The target is subunit IIA of a PTS fructose transporter from Enterobacteriaceae. Its site combines a largely nonpolar helical face with neighbouring loops and several charged side chains. Every structure and outcome here comes from computation, with nothing measured at the bench.

Target sequence: MAALTASCIDLNIQGNGAYSVLKQLATMALQNGFITDSHQFLQTLLLREKMHSTGFGSGVAVPHGKSACVKQPFVLFARKAQAIDWKASDGEDVNCWICLGVPQSGEEDQVKIIGTLCRKIIHQDFIHQLQQGDADQVLALLNQTLSS

Starting binder, an 84-residue helical miniprotein: ERERERERLRARARAAFERFLRYFRRFINALRAKIKRAAEQGDHHSPELRLYKRIYRFLYLLRMLLRDNEDVVIRIFLRRLARQ

Here is the predicted structure of the unmutated complex.
């Protein structure tokens, strides 16, 4: 998986619902050249959230999807000033999204990447850095985490 | 012959995985109840409650990951057995 660049980070996304946030994530994936069809990837993300919320607590969700439109494994990060309802497991609203996309054949990469993130995002210090860091800090944090 | 052995191993692995997930869920539910009781008693800032919430987040996310990717997890397990 290639390292994240500044265009993989957006600390001030807009919108007031899950559809708007997931659409912006799919748009970011398209603009970065990671996917060939933003509508198809958006539908993948929406269907996954409907199964069980990816909001695992403390204001963070991990939207993810496997799709034929994904050219290579990627990670994106988005943050909002005002948190929104994501039906998270702890009942808190979500303001940070770590989005993962993998190709149709990328099942093992998805497990590995999400597993790596899970070990870090349970720690309050890591969550705090995602919520408070500037773009350079968040970018460095995610690249350091995903490269290890 | 080899194909039938692989199918038997897959079935056994899936059954064991399902039993593990049921035990795992009981453990998570017990932890959630402990957290809820502490919160009802107004113990919102104790180091112990913060630790329990961290463990709960980890276990919830791990169980979600495992259940969402059951076929992948079983496939990886069977591939490792084949290399032995």
């Amino acid at each position: 998986m290639a390292a994240l660049t500044a265009s993989c980070i957006d600390l001030n996304i807009q919108g007031n619902g899950a559809y708007s946030v997931l659409k912006q994530l799919a748009t970011m994936a398209l603009q970065n050249g990671f996917i060939t069809d933003s509508h198809q990837f958006l539908q993948t993300l929406l269907l996954r959230e409907k199964m069980h919320s990816t909001g695992f607590g403390s204001g963070v969700a991990v939207p993810h999807g496997k799709s034929a439109c994904v050219k290579q494994p990627f990670v994106l990060f988005a943050r909002k000033a005002q948190a929104i309802d994501w039906k998270a497991s702890d009942g808190e609203d979500v303001n940070c999204w770590i989005c993962l996309g993998v190709p149709q054949s990328g099942e093992e990469d998805q497990v590995k990447i999400i597993g790596t993130l899970c070990r870090k995002i349970i720690h309050q210090d890591f969550i705090h850095q995602l919520q408070q860091g500037d773009a350079d800090q968040v970018l460095a944090l995610l690249n350091q985490t995903l490269s290890s | 012959e080899r194909e039938r052995e692989r199918e038997r191993l897959r079935a056994r692995a899936r059954a064991a995985f399902e039993r593990f997930l049921r035990y795992f869920r009981r453990f998570i539910n017990a932890l959630r109840a402990k957290i809820k009781r502490a919160a009802e008693q107004g113990d919102h800032h104790s180091p112990e409650l913060r630790l329990y919430k961290r463990i709960y987040r980890f276990l919830y996310l791990l169980r979600m990951l495992l259940r969402d990717n059951e076929d992948v997890v079983i496939r990886i397990f069977l591939r490792r057995l084949a290399r032995q």

The starting design serves as the current lead. On its second helix, M64 rests against target T54. Can M64I be regarded as beneficial for engaging the target? No, it is predicted to be highly detrimental, and no reliable bound arrangement emerges. Isoleucine branches near the backbone and may lack methionine's flexible reach.

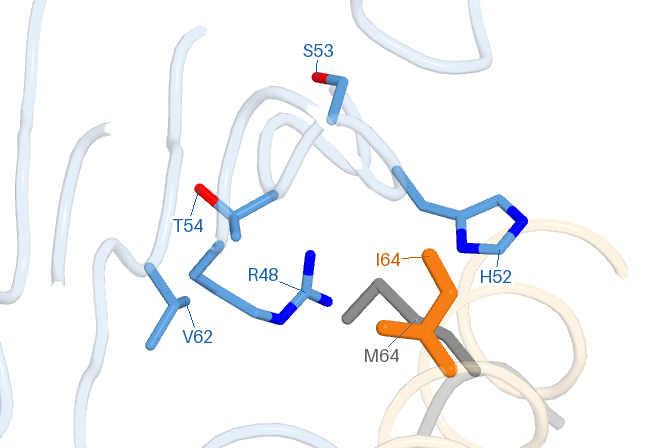
M64I is shown near target R48, T54 and V62, with the old side chain gray, the new one orange and target residues blue. In every panel, a dashed line is a polar contact in that particular model; the text goes by what most predictions agree on, which may be fewer bonds.

Binder L65 touches I114 on the target's helical face. Is L65D likely to strengthen binding? No, predicted binding is far weaker, and the binder's placement becomes uncertain. Burying a carboxylate against a nonpolar side chain probably costs too much.

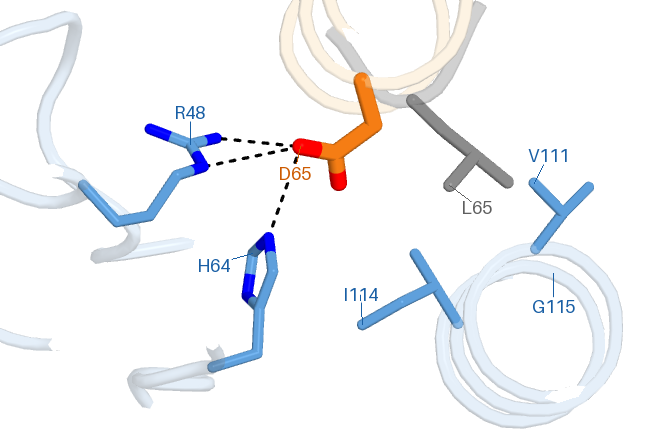
L65D is shown with target V111, I114 and G115.

R57, on the binder's second helix, lies against target F56 and G57 and hydrogen-bonds to S58 and the I122 backbone. Does R57Y hurt binding? Yes, severely in the prediction, which yields no dependable complex. Tyrosine presumably cannot replace arginine's long reach and multiple hydrogen-bond donors.

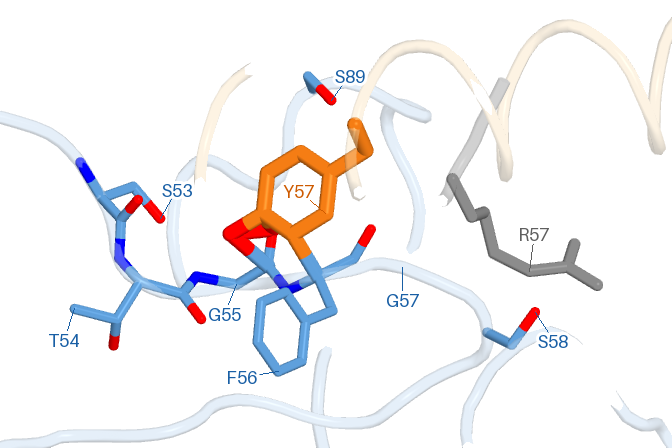
R57Y is shown with target F56, G57 and S58.

Binder Y60 touches target S89, while I76, farther along the same helix, has no steady partner. Compared with the current lead, does the Y60L and I76N version bind better? No, modelled binding declines sharply, with no settled position. Losing the aromatic ring or placing helix-unfriendly asparagine at 76 could be responsible.

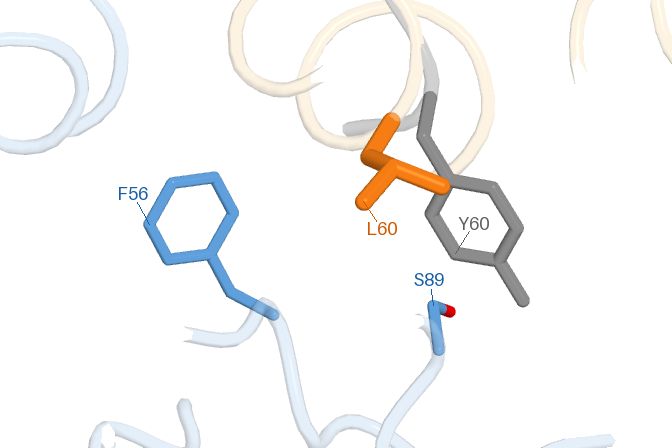
Y60L is shown with target F56 and S89.

Binder M64 meets target T54, and binder N69 hydrogen-bonds to target Q110 and touches V111. Is M64Y with N69L better, worse or a tie? Far worse, by prediction, and the binder cannot be placed reliably. Crowding at 64 and a lost hydrogen bond at 69 are both plausible causes.

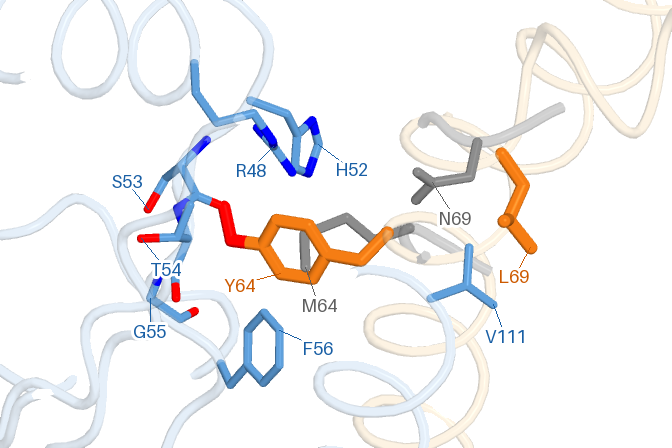
M64Y and N69L are shown with target T54, F56 and V111.

A39, on the binder's first helix, makes no lasting target contact. Can A39R be considered beneficial? Yes, predicted binding improves. The arginine hydrogen-bonds to the backbone of target D90, and binder R54 gains contact with target H123. The longer side chain seems to reach a loop that alanine cannot. A39R is carried forward in the current lead.

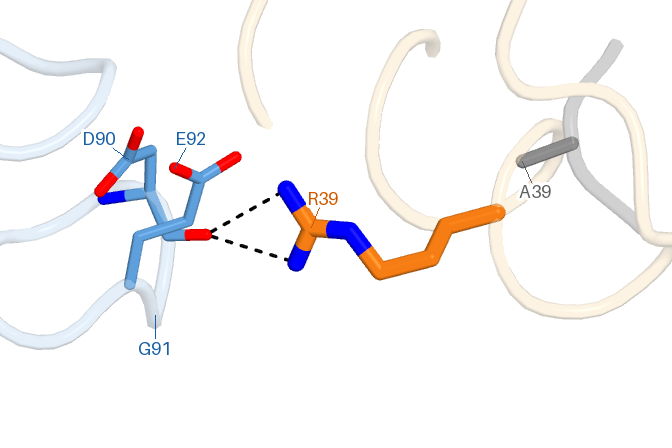
A39R is shown with target D90, G91 and E92.

Binder N69 engages target Q110 and V111, while binder V72 lies against target E107 and E108. Are N69Y and V72N together likely to strengthen binding? No, they are expected to weaken it greatly, leaving no trustworthy arrangement. Tyrosine may fit poorly, or asparagine may sacrifice valine's packing.

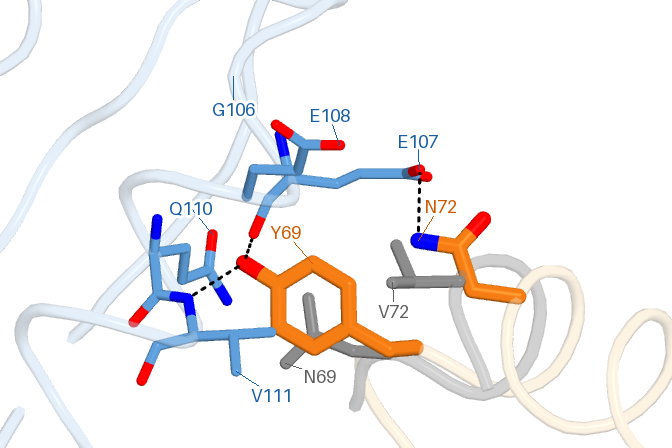
N69Y and V72N are shown with target E107, E108, Q110 and V111.

Binder L61 nestles among target F56, C118 and I121, and binder L65 meets target V111 and I114. Does L61F with L65V hurt binding? Yes, predicted binding suffers badly, and the docking is uncertain. Both replacements are nonpolar, which suggests that shape matters too, though neither can be blamed individually.

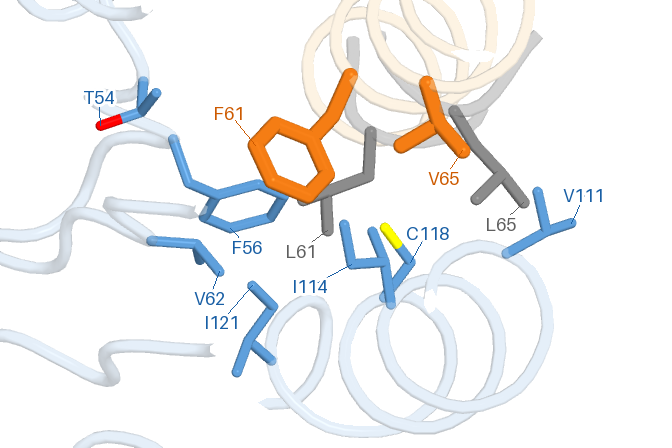
L61F and L65V are shown with target F56, V111, I114, C118 and I121.

In the current lead, first-helix R32 touches target S89, while binder Y60 contacts target F56 and hydrogen-bonds to the S53 backbone. Does the R32T and Y60N version bind better? No, computed binding is on a par, and the pair is not kept. T32 still touches target S89, while N60 retains target F56 and bonds to the G55 backbone instead. Binder K36 gains target S89 and D90. Binder R54 loses target H123 but takes over the I122 backbone bond from binder R57. These exchanges may roughly cancel.

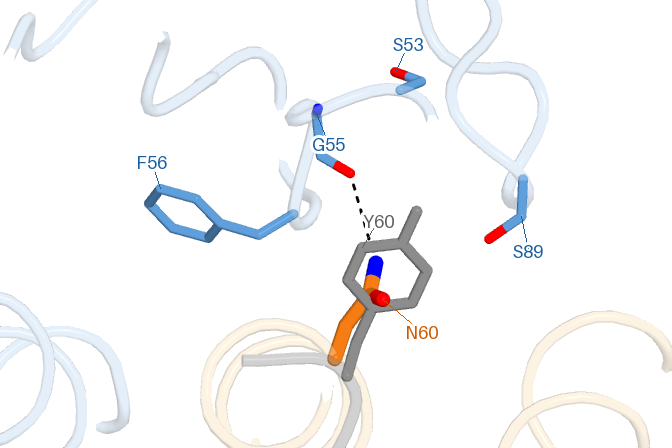
Y60N is shown with target S53, G55, F56 and S89.

Binder L61 sits among target F56, C118 and I121, and binder R67 leans on target H52. Is L61T with R67K better, worse or a tie? Far worse in the model, with no convincing complex. Small, polar threonine probably underfills the nonpolar patch, although the lysine may contribute.

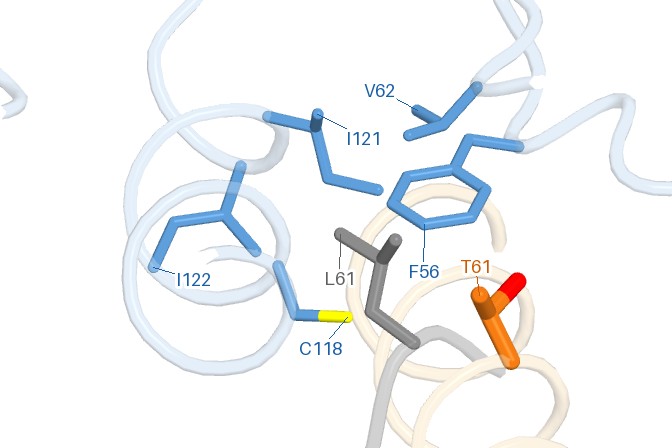
L61T is shown with target F56, C118 and I121.

K53, on the binder's second helix, has no steady target partner. Can K53R be regarded as beneficial? No, it is predicted to be strongly detrimental. Arginine only grazes target S58 and E92, while binder R54 loses target H123 and binder R57 loses target I122. Those losses also occurred in the tied trial, so the contacts do not explain so large a drop.

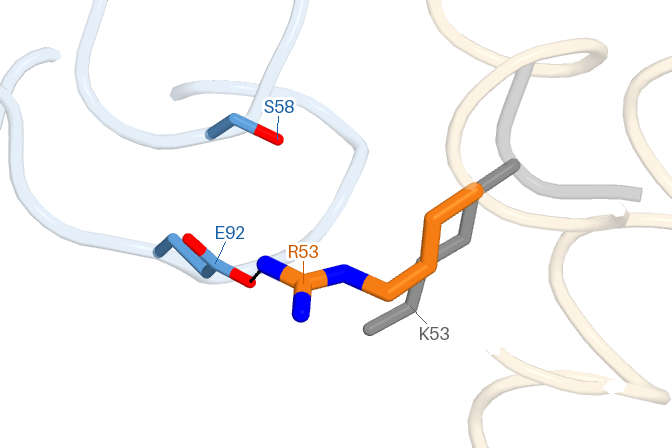
K53R is shown with target S58 and E92.

Binder V72 rests against target E107 and E108. Is V72I likely to strengthen binding? No, the prediction is weaker binding. Isoleucine touches the same glutamates, so the contacts offer no clear explanation.

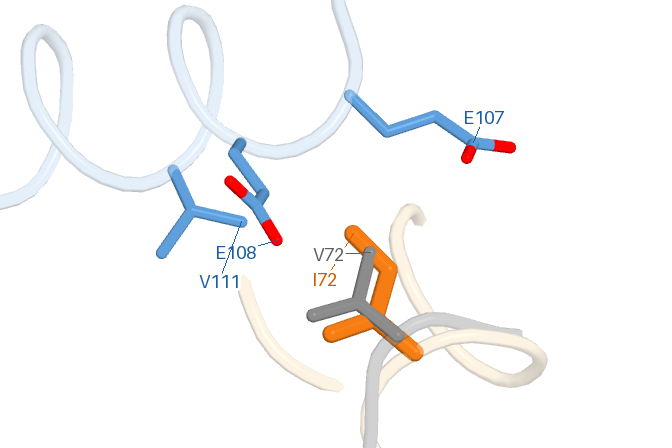
V72I is shown with target E107, E108 and V111.

Binder L65 covers target V111 and I114. Does L65R hurt binding? Yes, modelled binding falls steeply, and no reliable placement remains. As with aspartate, a charge seems ill suited to this nonpolar surface.

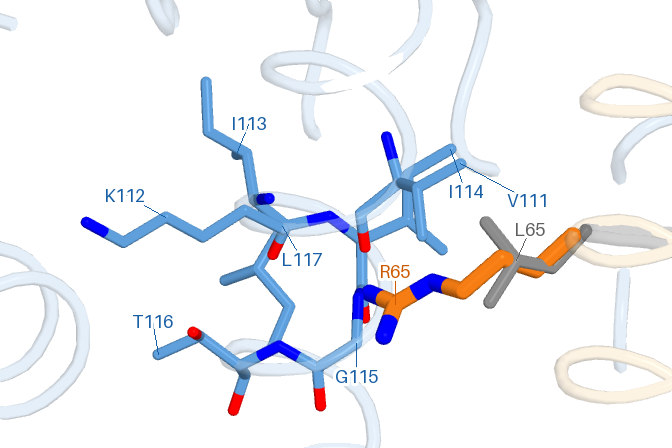
L65R, laid onto the earlier design's pose, is shown with target V111, I114 and G115.

L65F puts an aromatic ring in place of the same leucine beside target V111 and I114. Does this version improve on the current lead? No, predicted binding declines greatly, and the complex is poorly defined. Taken with the charged replacements, this suggests that the position needs leucine's size and shape as well as its nonpolar character.

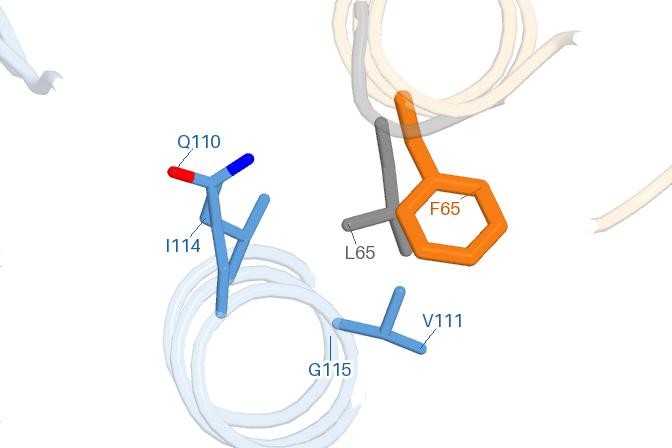
L65F is shown with target Q110, V111, I114 and G115.

Binder F58 lies against C118 and I122 on the target's helical face. Is F58L better, worse or a tie? Far worse, as computed. Leucine keeps both partners and binder M64 gains target R48, but binder R57 loses target I122 and I127. The ring may help hold its arginine neighbour in position.

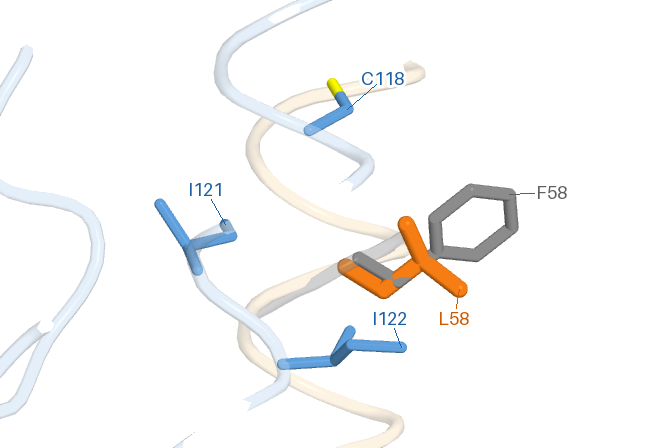
F58L is shown with target C118, I121 and I122.

Binder N69 hydrogen-bonds to target Q110 and touches V111. Can N69L alone be considered beneficial? No, it is predicted to be very detrimental, with no credible docking. Leucine may surrender the hydrogen bond without adding enough packing in return.

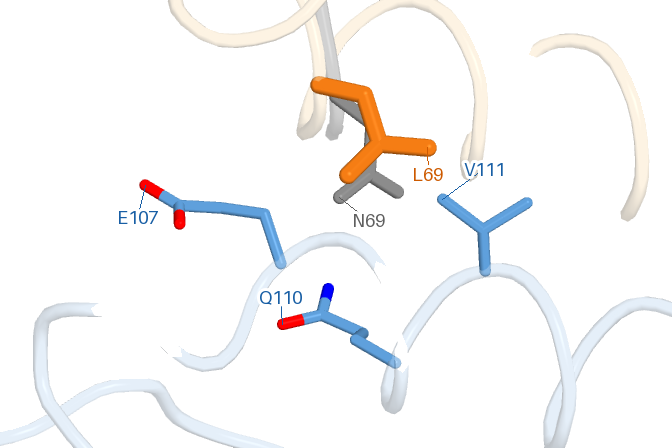
N69L is shown with target E107, Q110 and V111.

In the current lead, R57 bonds to target S58, Q124 and the I122 backbone, while binder M64 touches target T54, V62 and H64. Are R57N and M64W likely to strengthen binding? No, expected binding is much weaker, and the binder finds no clear seat. Asparagine may be too short, tryptophan too bulky, or both.

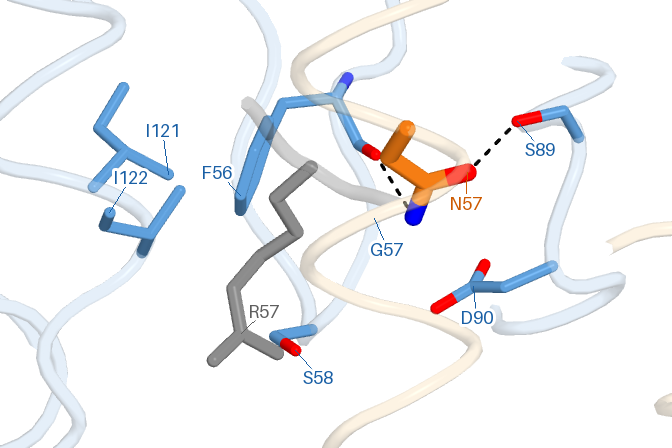
R57N is shown with target F56, G57, S58 and I122.

Binder Y56 hydrogen-bonds to S89 in a target loop, and binder N69 engages target Q110 and V111. Does Y56H with N69F hurt binding? No, the pair is predicted to help, and both changes join A39R in the current lead. H56 keeps the bond to target S89 and adds packing against S89 and D90. F69 gives up its hydrogen bond but spreads across target Q110, V111 and I114. Binder K53 gains a salt bridge to target E92 and binder R57 gains target I121, while some packing against target V62, I122 and H123 is lost. A broad ring may repay the lost bond where leucine could not, but neither change is tested alone.

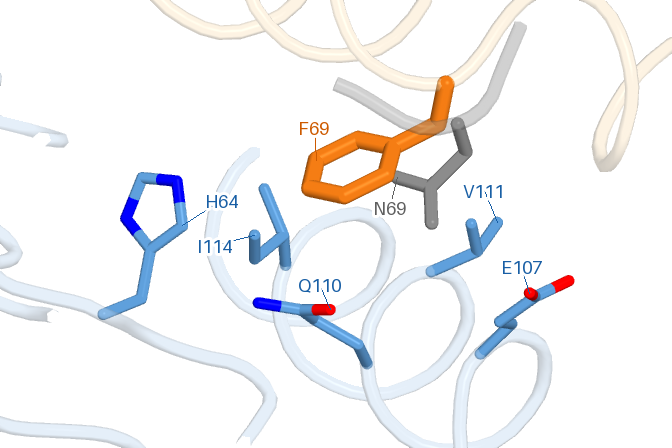
N69F is shown with target Q110, V111 and I114.

Binder I76 now touches target E108. Does the I76V version bind better than the current lead? No, predicted binding declines. Valine makes no steady target contact, probably because it is one carbon shorter.

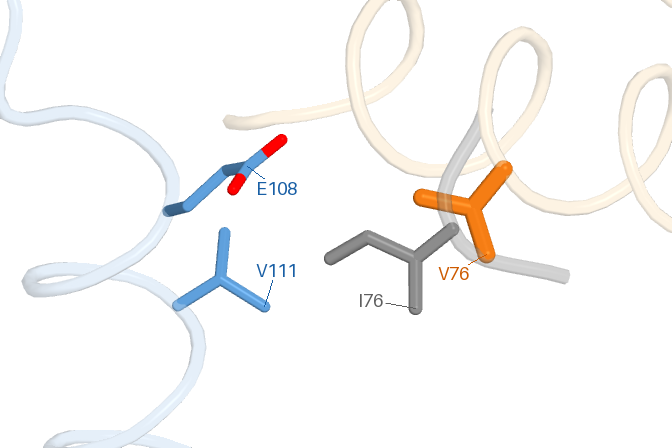
I76V is shown with target E108 and V111.

The best design overall carries A39R, Y56H and N69F. It is predicted to bind far better than the start, with a confidently modelled interface.

Final sequence: ERERERERLRARARAAFERFLRYFRRFINALRAKIKRAREQGDHHSPELRLYKRIHRFLYLLRMLLRDFEDVVIRIFLRRLARQ

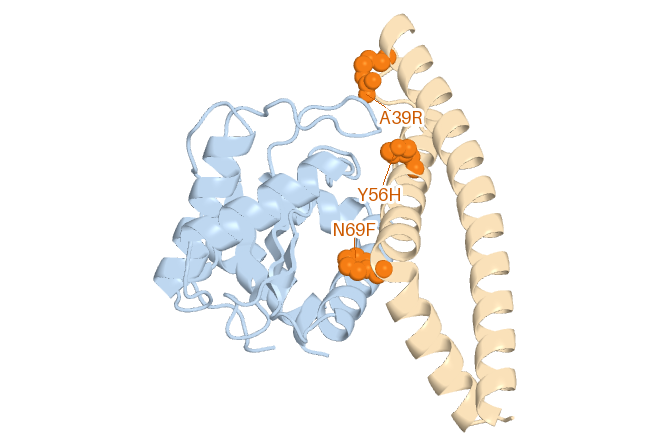
The final complex is shown with the target pale blue, the binder pale orange and the side chains changed by A39R, Y56H and N69F as orange spheres.

For this target, the predictions favor a binder helix with a closely fitted nonpolar core: phenylalanine at 58, leucines at 61 and 65, and flexible methionine at 64. Together these cover target T54, F56 and the helical face from V111 to I122. Beside them, they favor arginine at binder position 57, bridging target S58, Q124 and the nearby backbone.

Toward the target's S89 to E92 loop, the favored binder offers arginine at 39, lysine at 53 and histidine at 56, the last supported only together with phenylalanine at 69. At the other end, binder D68 pairs with target R48, and binder R75 and R79 with the target's E107 and E108 patch, though no trial tests these salt bridges. Binder positions 32 and 60 tolerate one joint polar swap. The predictions argue against charge or an aromatic ring at 65, isoleucine at 64, tyrosine at 57 and leucine at 69, and against assuming that mild changes such as K53R, F58L, V72I or I76V are harmless.